The target is the regulatory protein RecX from Bacillota.

Target sequence: MKTKPTPMEQALAFLSRKDYTCLGMTAALTKKGYTETEIRVVVEKLTDWGYLNDRAYAAAEIERLKLDGKSRAFIRHRLETAGVAPVIIATEIERAYPQEEEEKILRAWWQKFRERLEGRAPTGRERLKWARKLLSAGFPSESVEACFEKDQDS

Starting nanobody, numbered sequentially along the chain: EVQLVESGGGLVQPGGSLRLSCAASGSTEGPNVMAWYRQAPGKGRELVAGIINGRRTNYADSVKGRFTISRDNAKNTLYLQMNSLRPEDTAVYYCAFWKVDSETGDPDVYWGQGTLVTVSS

Here is the predicted structure of the unmutated complex.
């Protein structure tokens, strides 16, 4: 006879697969049918142990997504969806990925794109590839066009 | 499909130390939790310490600072170093391996046979 795992056992099993926010763990345990009281006790204990820490989750996710080339806006949305409190998102993004660092990353991508052009103007196809790269990373369309406008002015 | 063999239990005086071992064999790849549980006479089985994917550890409050869980991934062996033992630590200690379904997150738990630890003057 298969016995249902305790809420703590299920939570630790979830954590073997990935990190969770407090909201994410609550949602996962709710989906498995544990009661609100059981879940609260487990989430509190996991927080005491440091296995759940929304600030640490946000910090790690920002670093990972920054290295993956995602914009600040993409990261903010991702953390909001994960249930991280807005004040934590704001403070952690400003600490780990300030606007000037995002601008450096965008500038470095632009420089690499320009090097492939070897001094010629980009074709429509090349401009489209650039736009797709930036939009898939979560940059707004204004940022896409600003790269081309700055280059023309200089 | 996971087999666990515990060893290292015995009789020890209060303040003494023991090291439990649990050799795991079989299908042990993938997401997992290994843990030590204990069951004192007349009581339910309780989680003593866990280790997630061989890295992150957790401890029951009653053993924190005295017990250390570790795993030798090359030997696929789980350890529990028990220091400053007390009479209330007397129990049958069980090794557990939780094979975690990568899609559902459901654990499938395998148990060892248990090893008796007696702390008595």
């Amino acid at each position: 006879m298969k016995t249902k795992p305790t809420p703590m056992e299920q939570a630790l099993a979830f954590l073997s697969r990935k990190d969770y926010t407090c909201l994410g763990m609550t949602a996962a345990l709710t989906k498995k049918g544990y009661t609100e009281t059981e879940i609260r006790v487990v989430v509190e204990k996991l927080t005491d142990w440091g296995y759940l820490n929304d600030r640490a989750y946000a910090a790690a996710e920002i670093e990972r997504l920054k290295l993956d080339g995602k914009s600040r806006a993409f990261i903010r949305h991702r953390l909001e969806t994960a249930g991280v409190a807005p004040v934590i998102i704001a403070t952690e993004i400003e600490r780990a990925y300030p606007q000037e660092e995002e601008e450096k990353i965008l500038r470095a991508w632009w420089q690499k794109f320009r090097e492939r052009l070897e001094g010629r103007a980009p074709t429509g196809r090349e401009r489209l590839k650039w736009a797709r790269k930036l939009l898939s990373a979560g940059f707004p369309s204004e940022s896409v066009e600003a790269c081309f406008e700055k280059d023309q002015d200089s | 499909e996971v087999q666990l063999v515990e060893s290292g239990g015995g009789l020890v005086q209060p303040g003494g130390s023991l090291r439990l071992s649990c050799a795991a064999s079989g299908s042990t790849e993938g997401p997992n939790v290994m843990a030590w549980y204990r069951q004192a006479p007349g009581k339910g089985r309780e989680l003593v310490a866990g280790i997630i994917n061989g890295r992150r550890t957790n401890y029951a409050d009653s053993v924190k600072g005295r017990f250390t869980i570790s795993r030798d991934n090359a030997k696929n062996t789980l350890y529990l170093q028990m220091n400053s033992l007390r009479p209330e630590d007397t129990a049958v200690y069980y090794c557990a391996f939780w094979k975690v379904d990568s899609e559902t997150g459901d654990p499938d738990v395998y148990w060892g046979q248990g090893t008796l630890v007696t702390v008595s003057s």

Every structure and outcome here comes from computer prediction, and none has been measured.

## Positions 98 and 102

The first variant has aspartate in place of Trp98 and threonine in place of Ser102, both in the binder's CDR3. Trp98 rests against target Glu9 and Leu12, and Ser102 makes a backbone hydrogen bond to target Arg17. Is this a stronger or weaker predicted binder than the starting design, our first template?

Result: Far weaker, with no reliable pose to inspect. Aspartate would remove a large nonpolar surface and put a negative charge near target Glu9, a plausible cause, though the threonine may contribute.

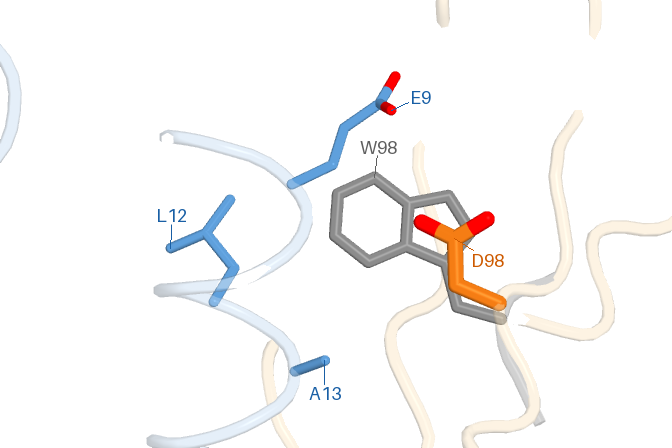
Aspartate in place of Trp98, overlaid on the template's pose by target Glu9, Leu12 and Ala13, with the old side chain gray, the new one orange and target residues blue. The close-ups each come from a single predicted structure, whose polar contacts are dashed; a bond that most other predictions lack is treated as absent in the text.

## Positions 52 and 58

In CDR2, glutamine goes in place of Ile52 and glutamate in place of Asn58. Ile52 lies against target Leu12, Leu15, Ser16 and Tyr51, while Asn58 touches target Trp49 and Tyr51 and hydrogen-bonds to the latter. Would this variant be expected to bind better or worse?

Result: Much worse, and the prediction settles on no trustworthy pose. This largely hydrophobic patch probably pays a high price for burying added polarity and charge, but the swaps cannot be judged separately.

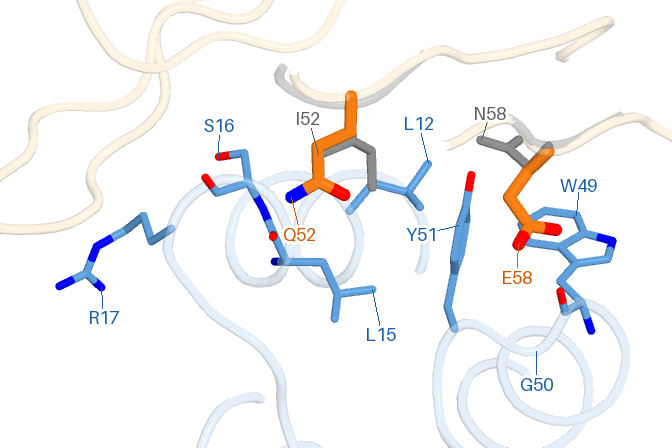
Glutamine in place of Ile52 and glutamate in place of Asn58, overlaid on the template's pose near target Leu12, Leu15, Trp49 and Tyr51.

## Position 56

Arg56 in CDR2 forms a salt bridge with target Asp19, lies against target Tyr51 and makes a backbone hydrogen bond to it. What does tyrosine in place of Arg56 do to predicted affinity?

Result: It reduces it sharply. The tyrosine hydrogen-bonds to Asp19 and still touches Tyr51, but the backbone bond is gone, as is binder Asn58's side-chain bond to Tyr51. Binder Arg55 takes up a salt bridge with Asp19 without rescuing the variant, which suggests that the placement of the charge matters.

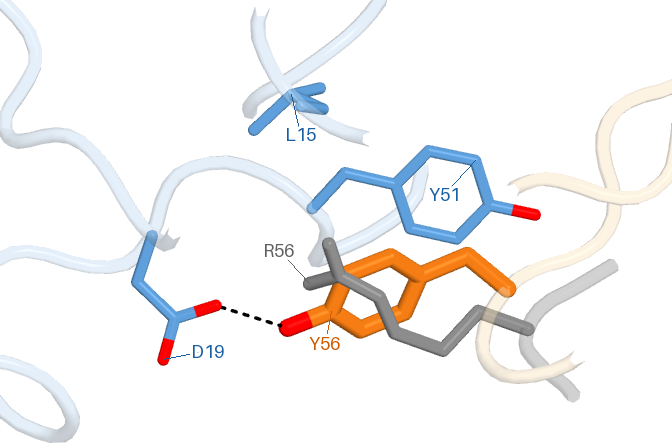
Tyrosine in place of Arg56, with target Leu15, Asp19 and Tyr51.

## Position 104

Thr104 in CDR3 makes a backbone hydrogen bond to target Lys32. How does serine in place of Thr104 look for modelled binding?

Result: Essentially unchanged, so the template stays. Serine keeps the same bond, and threonine's extra methyl group seems to add little.

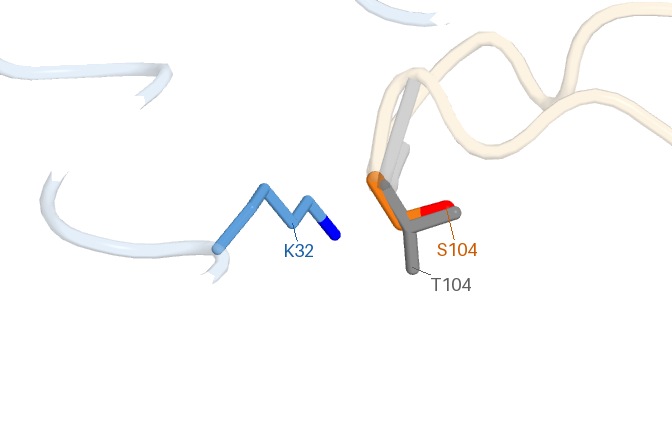
Serine in place of Thr104, with target Lys32.

## Position 109

Val109 in CDR3 has no consistent contact with the target. Does isoleucine in place of Val109 leave predicted binding better or worse?

Result: Better, and this variant becomes the template. Isoleucine reaches target Glu9. Its extra carbon probably closes a small gap, since even a charged glutamate has a nonpolar stem to lean on.

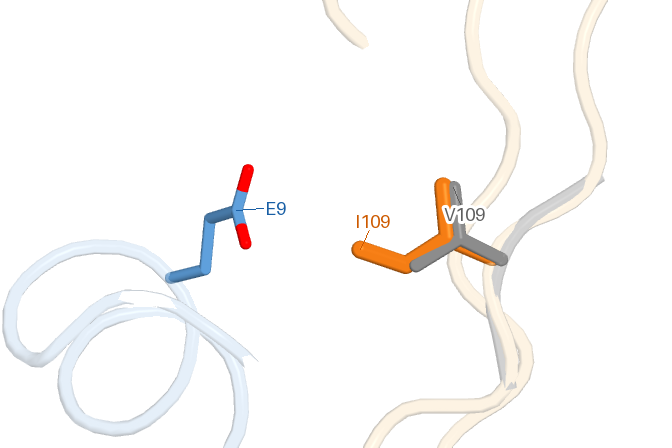
Isoleucine in place of Val109, with target Glu9.

## Positions 31 and 106

This variant has asparagine in place of Pro31 in CDR1 and alanine in place of Asp106 in CDR3. Pro31 sits against target Ser16 and Arg17, and Asp106 forms a salt bridge with target Lys32. Is the predicted binding stronger or weaker?

Result: Neither; it is about equal, and the swaps are not kept. Asparagine preserves proline's contacts, while alanine only grazes target Gln10 and Lys32. The lost salt bridge may be worth little, as is common for solvent-exposed ones, unless the asparagine offsets it.

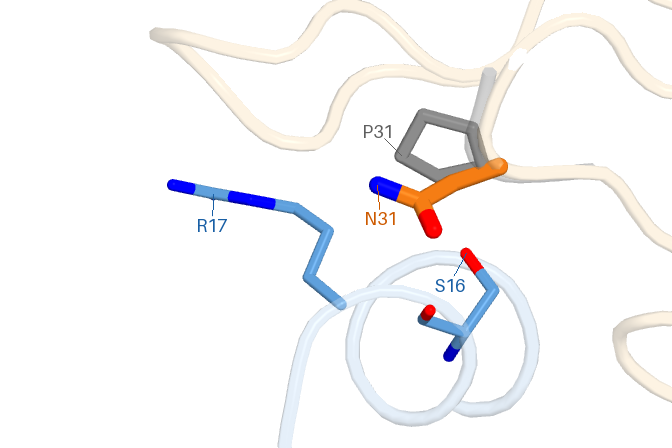
Asparagine in place of Pro31, with target Ser16 and Arg17.

## Positions 58 and 98

Next come histidine in place of Asn58 and phenylalanine in place of Trp98. Asn58 meets target Trp49 and hydrogen-bonds to target Tyr51, and Trp98 covers target Glu9 and Leu12. Should we expect better or worse binding?

Result: Better in the model, and both swaps join Ile109 in the template. Histidine keeps asparagine's contacts and also reaches Leu12, while phenylalanine touches only Glu9. Binder Leu47 now meets Trp49, although binder Tyr37 loses its hydrogen bond to Glu9, binder Ile52 leaves Leu12, and binder Asp61 comes near the like charge of target Asp48. A ring that can also hydrogen-bond plausibly suits position 58, but either swap could be responsible for the gain.

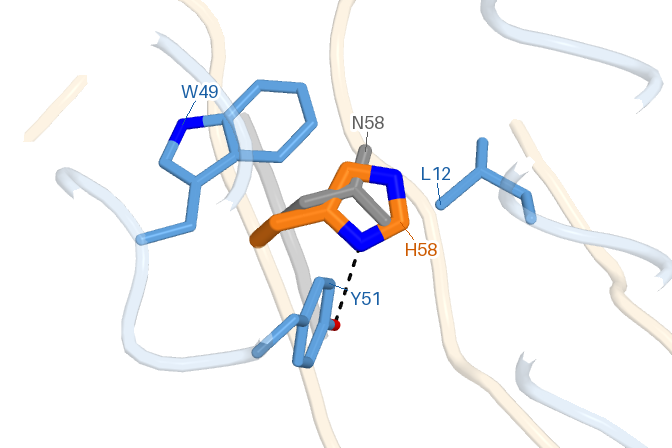
Histidine in place of Asn58, with target Leu12, Trp49 and Tyr51.

## Positions 33 and 108

Here proline goes in place of Val33 in CDR1, and leucine in place of Asp108 in CDR3. Val33 rests on target Leu12, and Asp108 just brushes target Lys2. What happens to computed affinity?

Result: It falls steeply. Proline touches target Ser16 instead of Leu12, and leucine settles against Lys2. Binder Pro31 loses target Arg17, and binder Asn53 loses its hydrogen bond to the Ser16 backbone. Proline's rigid ring may disturb the neighboring loops, though its effect is not isolated.

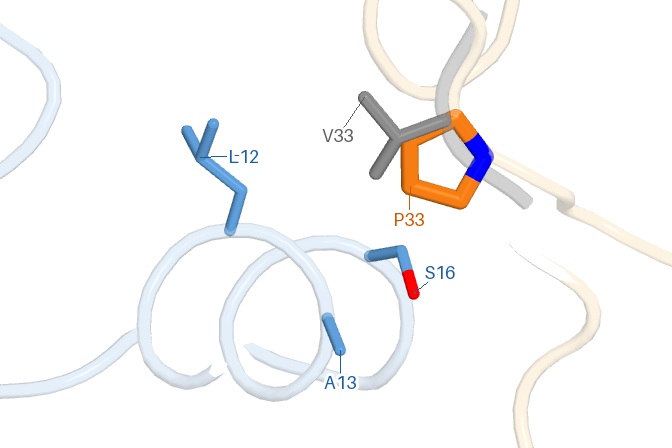
Proline in place of Val33, with target Leu12, Ala13 and Ser16.

## Positions 33 and 102

This variant puts lysine in place of Val33, which touches target Leu12, and arginine in place of Ser102, whose backbone bonds to target Arg17. How does it look for predicted binding?

Result: Very poor. Both new residues keep those contacts, but binder Pro31 leaves target Ser16 and binder Leu47 leaves target Trp49. Charge may explain more than the contacts do: lysine sits against a hydrophobic residue, and arginine is close to another arginine.

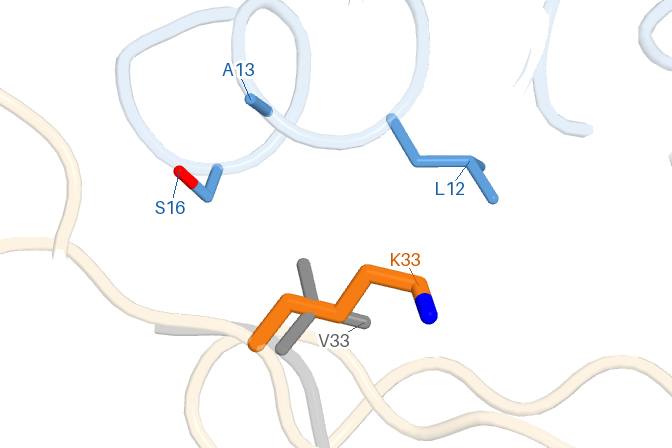
Lysine in place of Val33, with target Leu12, Ala13 and Ser16.

## Position 58

His58 touches target Leu12, Trp49 and Tyr51, and hydrogen-bonds to Tyr51 through both backbone and side chain. Is modelled binding better or worse with lysine in place of His58?

Result: Worse. Lysine finds no lasting contact, and binder Arg56 also loses its hold on Tyr51. A flexible, charged chain seems a poor substitute for a compact polar group on this aromatic patch.

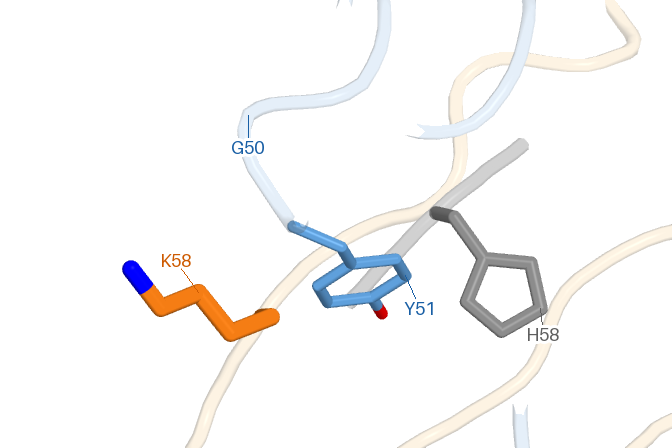
Lysine in place of His58 near target Gly50 and Tyr51, with the template overlaid on the new pose.

## Positions 58 and 108

Now leucine goes in place of His58, on the same target patch, and tyrosine in place of Asp108, which skims target Lys2. Is the predicted binder stronger or weaker than the template?

Result: Weaker. Leucine keeps the packing and the backbone bond but cannot make the side-chain hydrogen bond to target Tyr51, and the new tyrosine finds no stable partner. That missing bond, which asparagine and histidine both supply, is a likely cause, although position 108 may contribute.

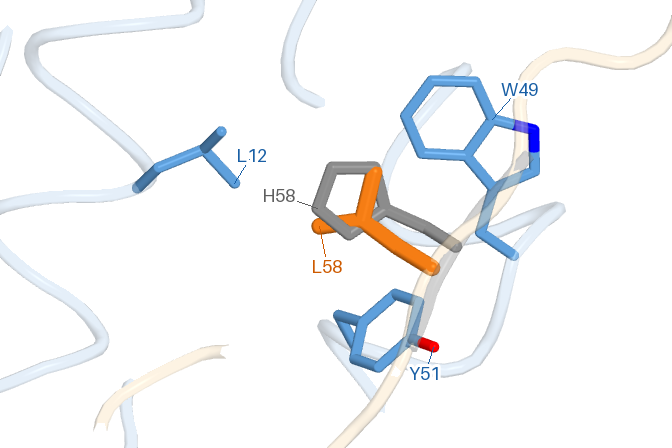
Leucine in place of His58, with target Leu12, Trp49 and Tyr51.

## Position 107

Pro107 in CDR3 nestles against target Pro5 and Ala13. Would aspartate in place of Pro107 be expected to help or harm binding?

Result: Predicted binding drops. The binder adopts a different pose, in which the aspartate forms a salt bridge with target Lys45. The original nonpolar spot probably disfavors a charge, and the loop also loses proline's stiffness.

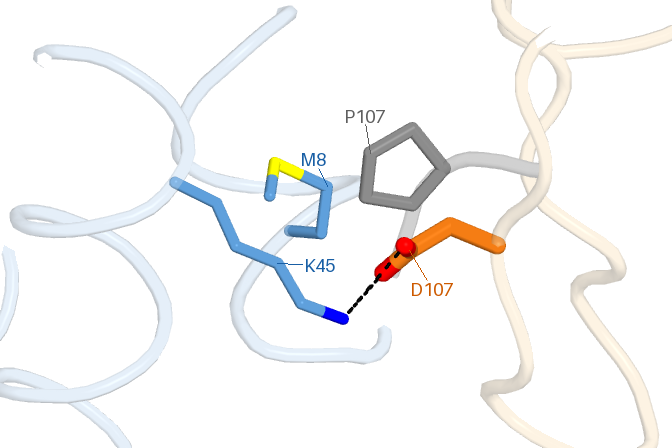
Aspartate in place of Pro107 near target Met8 and Lys45, with the template overlaid on the new pose.

## Positions 56 and 105

This variant has isoleucine in place of Arg56 and glutamate in place of Gly105. In the current template, Arg56 pairs with target Asp19, hydrogen-bonds to the backbone of target Leu15 and holds target Tyr51. Gly105 makes a backbone bond to target Gln10. What do the swaps do to predicted affinity?

Result: They lower it greatly. Glutamate gains a salt bridge with target Arg17 and contacts with target Phe14 and Lys32, but isoleucine retains only the packing on Tyr51. Given the earlier tyrosine result, losing the arginine is the likelier cause.

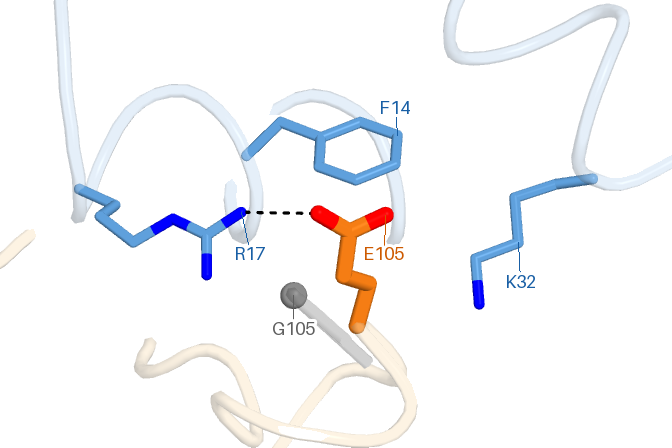
Glutamate in place of Gly105, with target Phe14, Arg17 and Lys32.

## Positions 56 and 107

Isoleucine in place of Arg56 is now paired with alanine in place of Pro107, altering the residues that meet target Asp19 and Tyr51, and target Pro5 and Ala13. How does computed binding look?

Result: Far poorer. Isoleucine again touches only Tyr51, and alanine makes just glancing contact with target Pro5, Gln10 and Ala13. Both swaps may cost something, but every variant lacking Arg56 shows a large predicted loss.

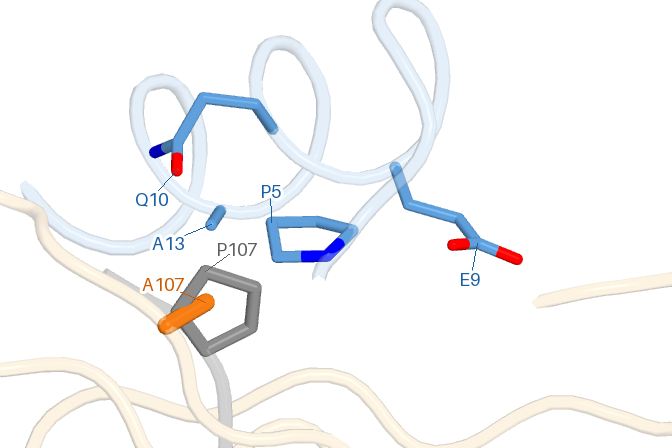
Alanine in place of Pro107, with target Pro5, Glu9, Gln10 and Ala13.

## Positions 53 and 106

Tyrosine goes in place of Asn53, a CDR2 residue that hydrogen-bonds to the backbone of target Ser16, and phenylalanine in place of Asp106, the partner of target Lys32. Is predicted binding better or worse?

Result: Worse. Tyrosine touches Ser16 without the hydrogen bond, phenylalanine hardly reaches target Gln10, and binder Thr104 loses its bond to Lys32. Since an earlier variant tolerates alanine at 106, the lost Asn53 bond or the added bulk is a likelier cause than the missing salt bridge.

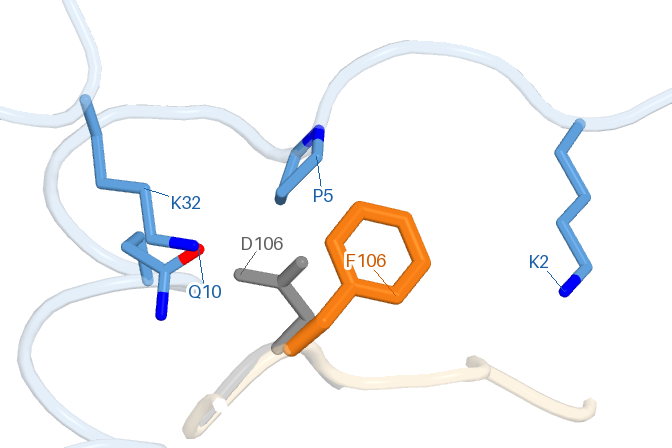
Phenylalanine in place of Asp106, with target Lys2, Pro5, Gln10 and Lys32.

## Positions 33 and 108, another pairing

This variant has phenylalanine in place of Val33, which sits on target Leu12, and asparagine in place of Asp108, which lightly touches target Lys2. Is it predicted to bind more strongly or more weakly?

Result: More weakly. Phenylalanine touches Leu12 and target Ala13, while asparagine has no regular contact. Binder Leu47 and Tyr59 both lose target Trp49, so the larger ring may push the surfaces apart, though the asparagine cannot be ruled out.

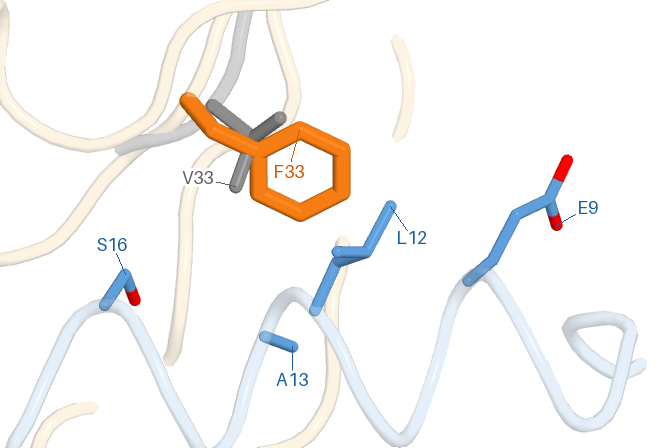
Phenylalanine in place of Val33, with target Glu9, Leu12, Ala13 and Ser16.

## The overall best design

The best design carries histidine in place of Asn58, phenylalanine in place of Trp98 and isoleucine in place of Val109. It is predicted to bind far better than the start, with a confidently modelled interface.

Final sequence: EVQLVESGGGLVQPGGSLRLSCAASGSTEGPNVMAWYRQAPGKGRELVAGIINGRRTHYADSVKGRFTISRDNAKNTLYLQMNSLRPEDTAVYYCAFFKVDSETGDPDIYWGQGTLVTVSS

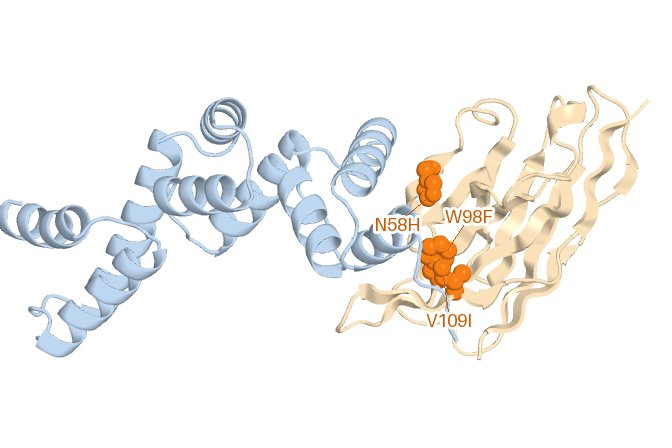
The whole final complex, with the target pale blue, the binder pale orange and the side chains that differ from the start as orange spheres.

## What this target wants

The predictions favor a binder that covers the target's helical face from Glu9 to Arg17 and holds the neighboring Asp19, Trp49 and Tyr51. Binder Arg56 has the strongest support, with its positive charge on target Asp19. Position 58 appears to need a compact side chain that can hydrogen-bond to target Tyr51, and histidine serves in the best design.

Around these, the predictions favor nonpolar side chains of fitting size: Ile109 and Phe98 against target Glu9, and Pro107 against target Pro5 and Ala13. Keeping binder Val33, Ile52 and Asn53 also looks prudent, although they are changed only alongside other swaps. Binder positions 31, 104 and 106 appear to tolerate modest changes.

The predictions argue against replacing Arg56, placing charges on the hydrophobic and aromatic patches, and putting proline or a large side chain at binder position 33. A new salt bridge is no assurance of better predicted binding when established contacts are lost along the way.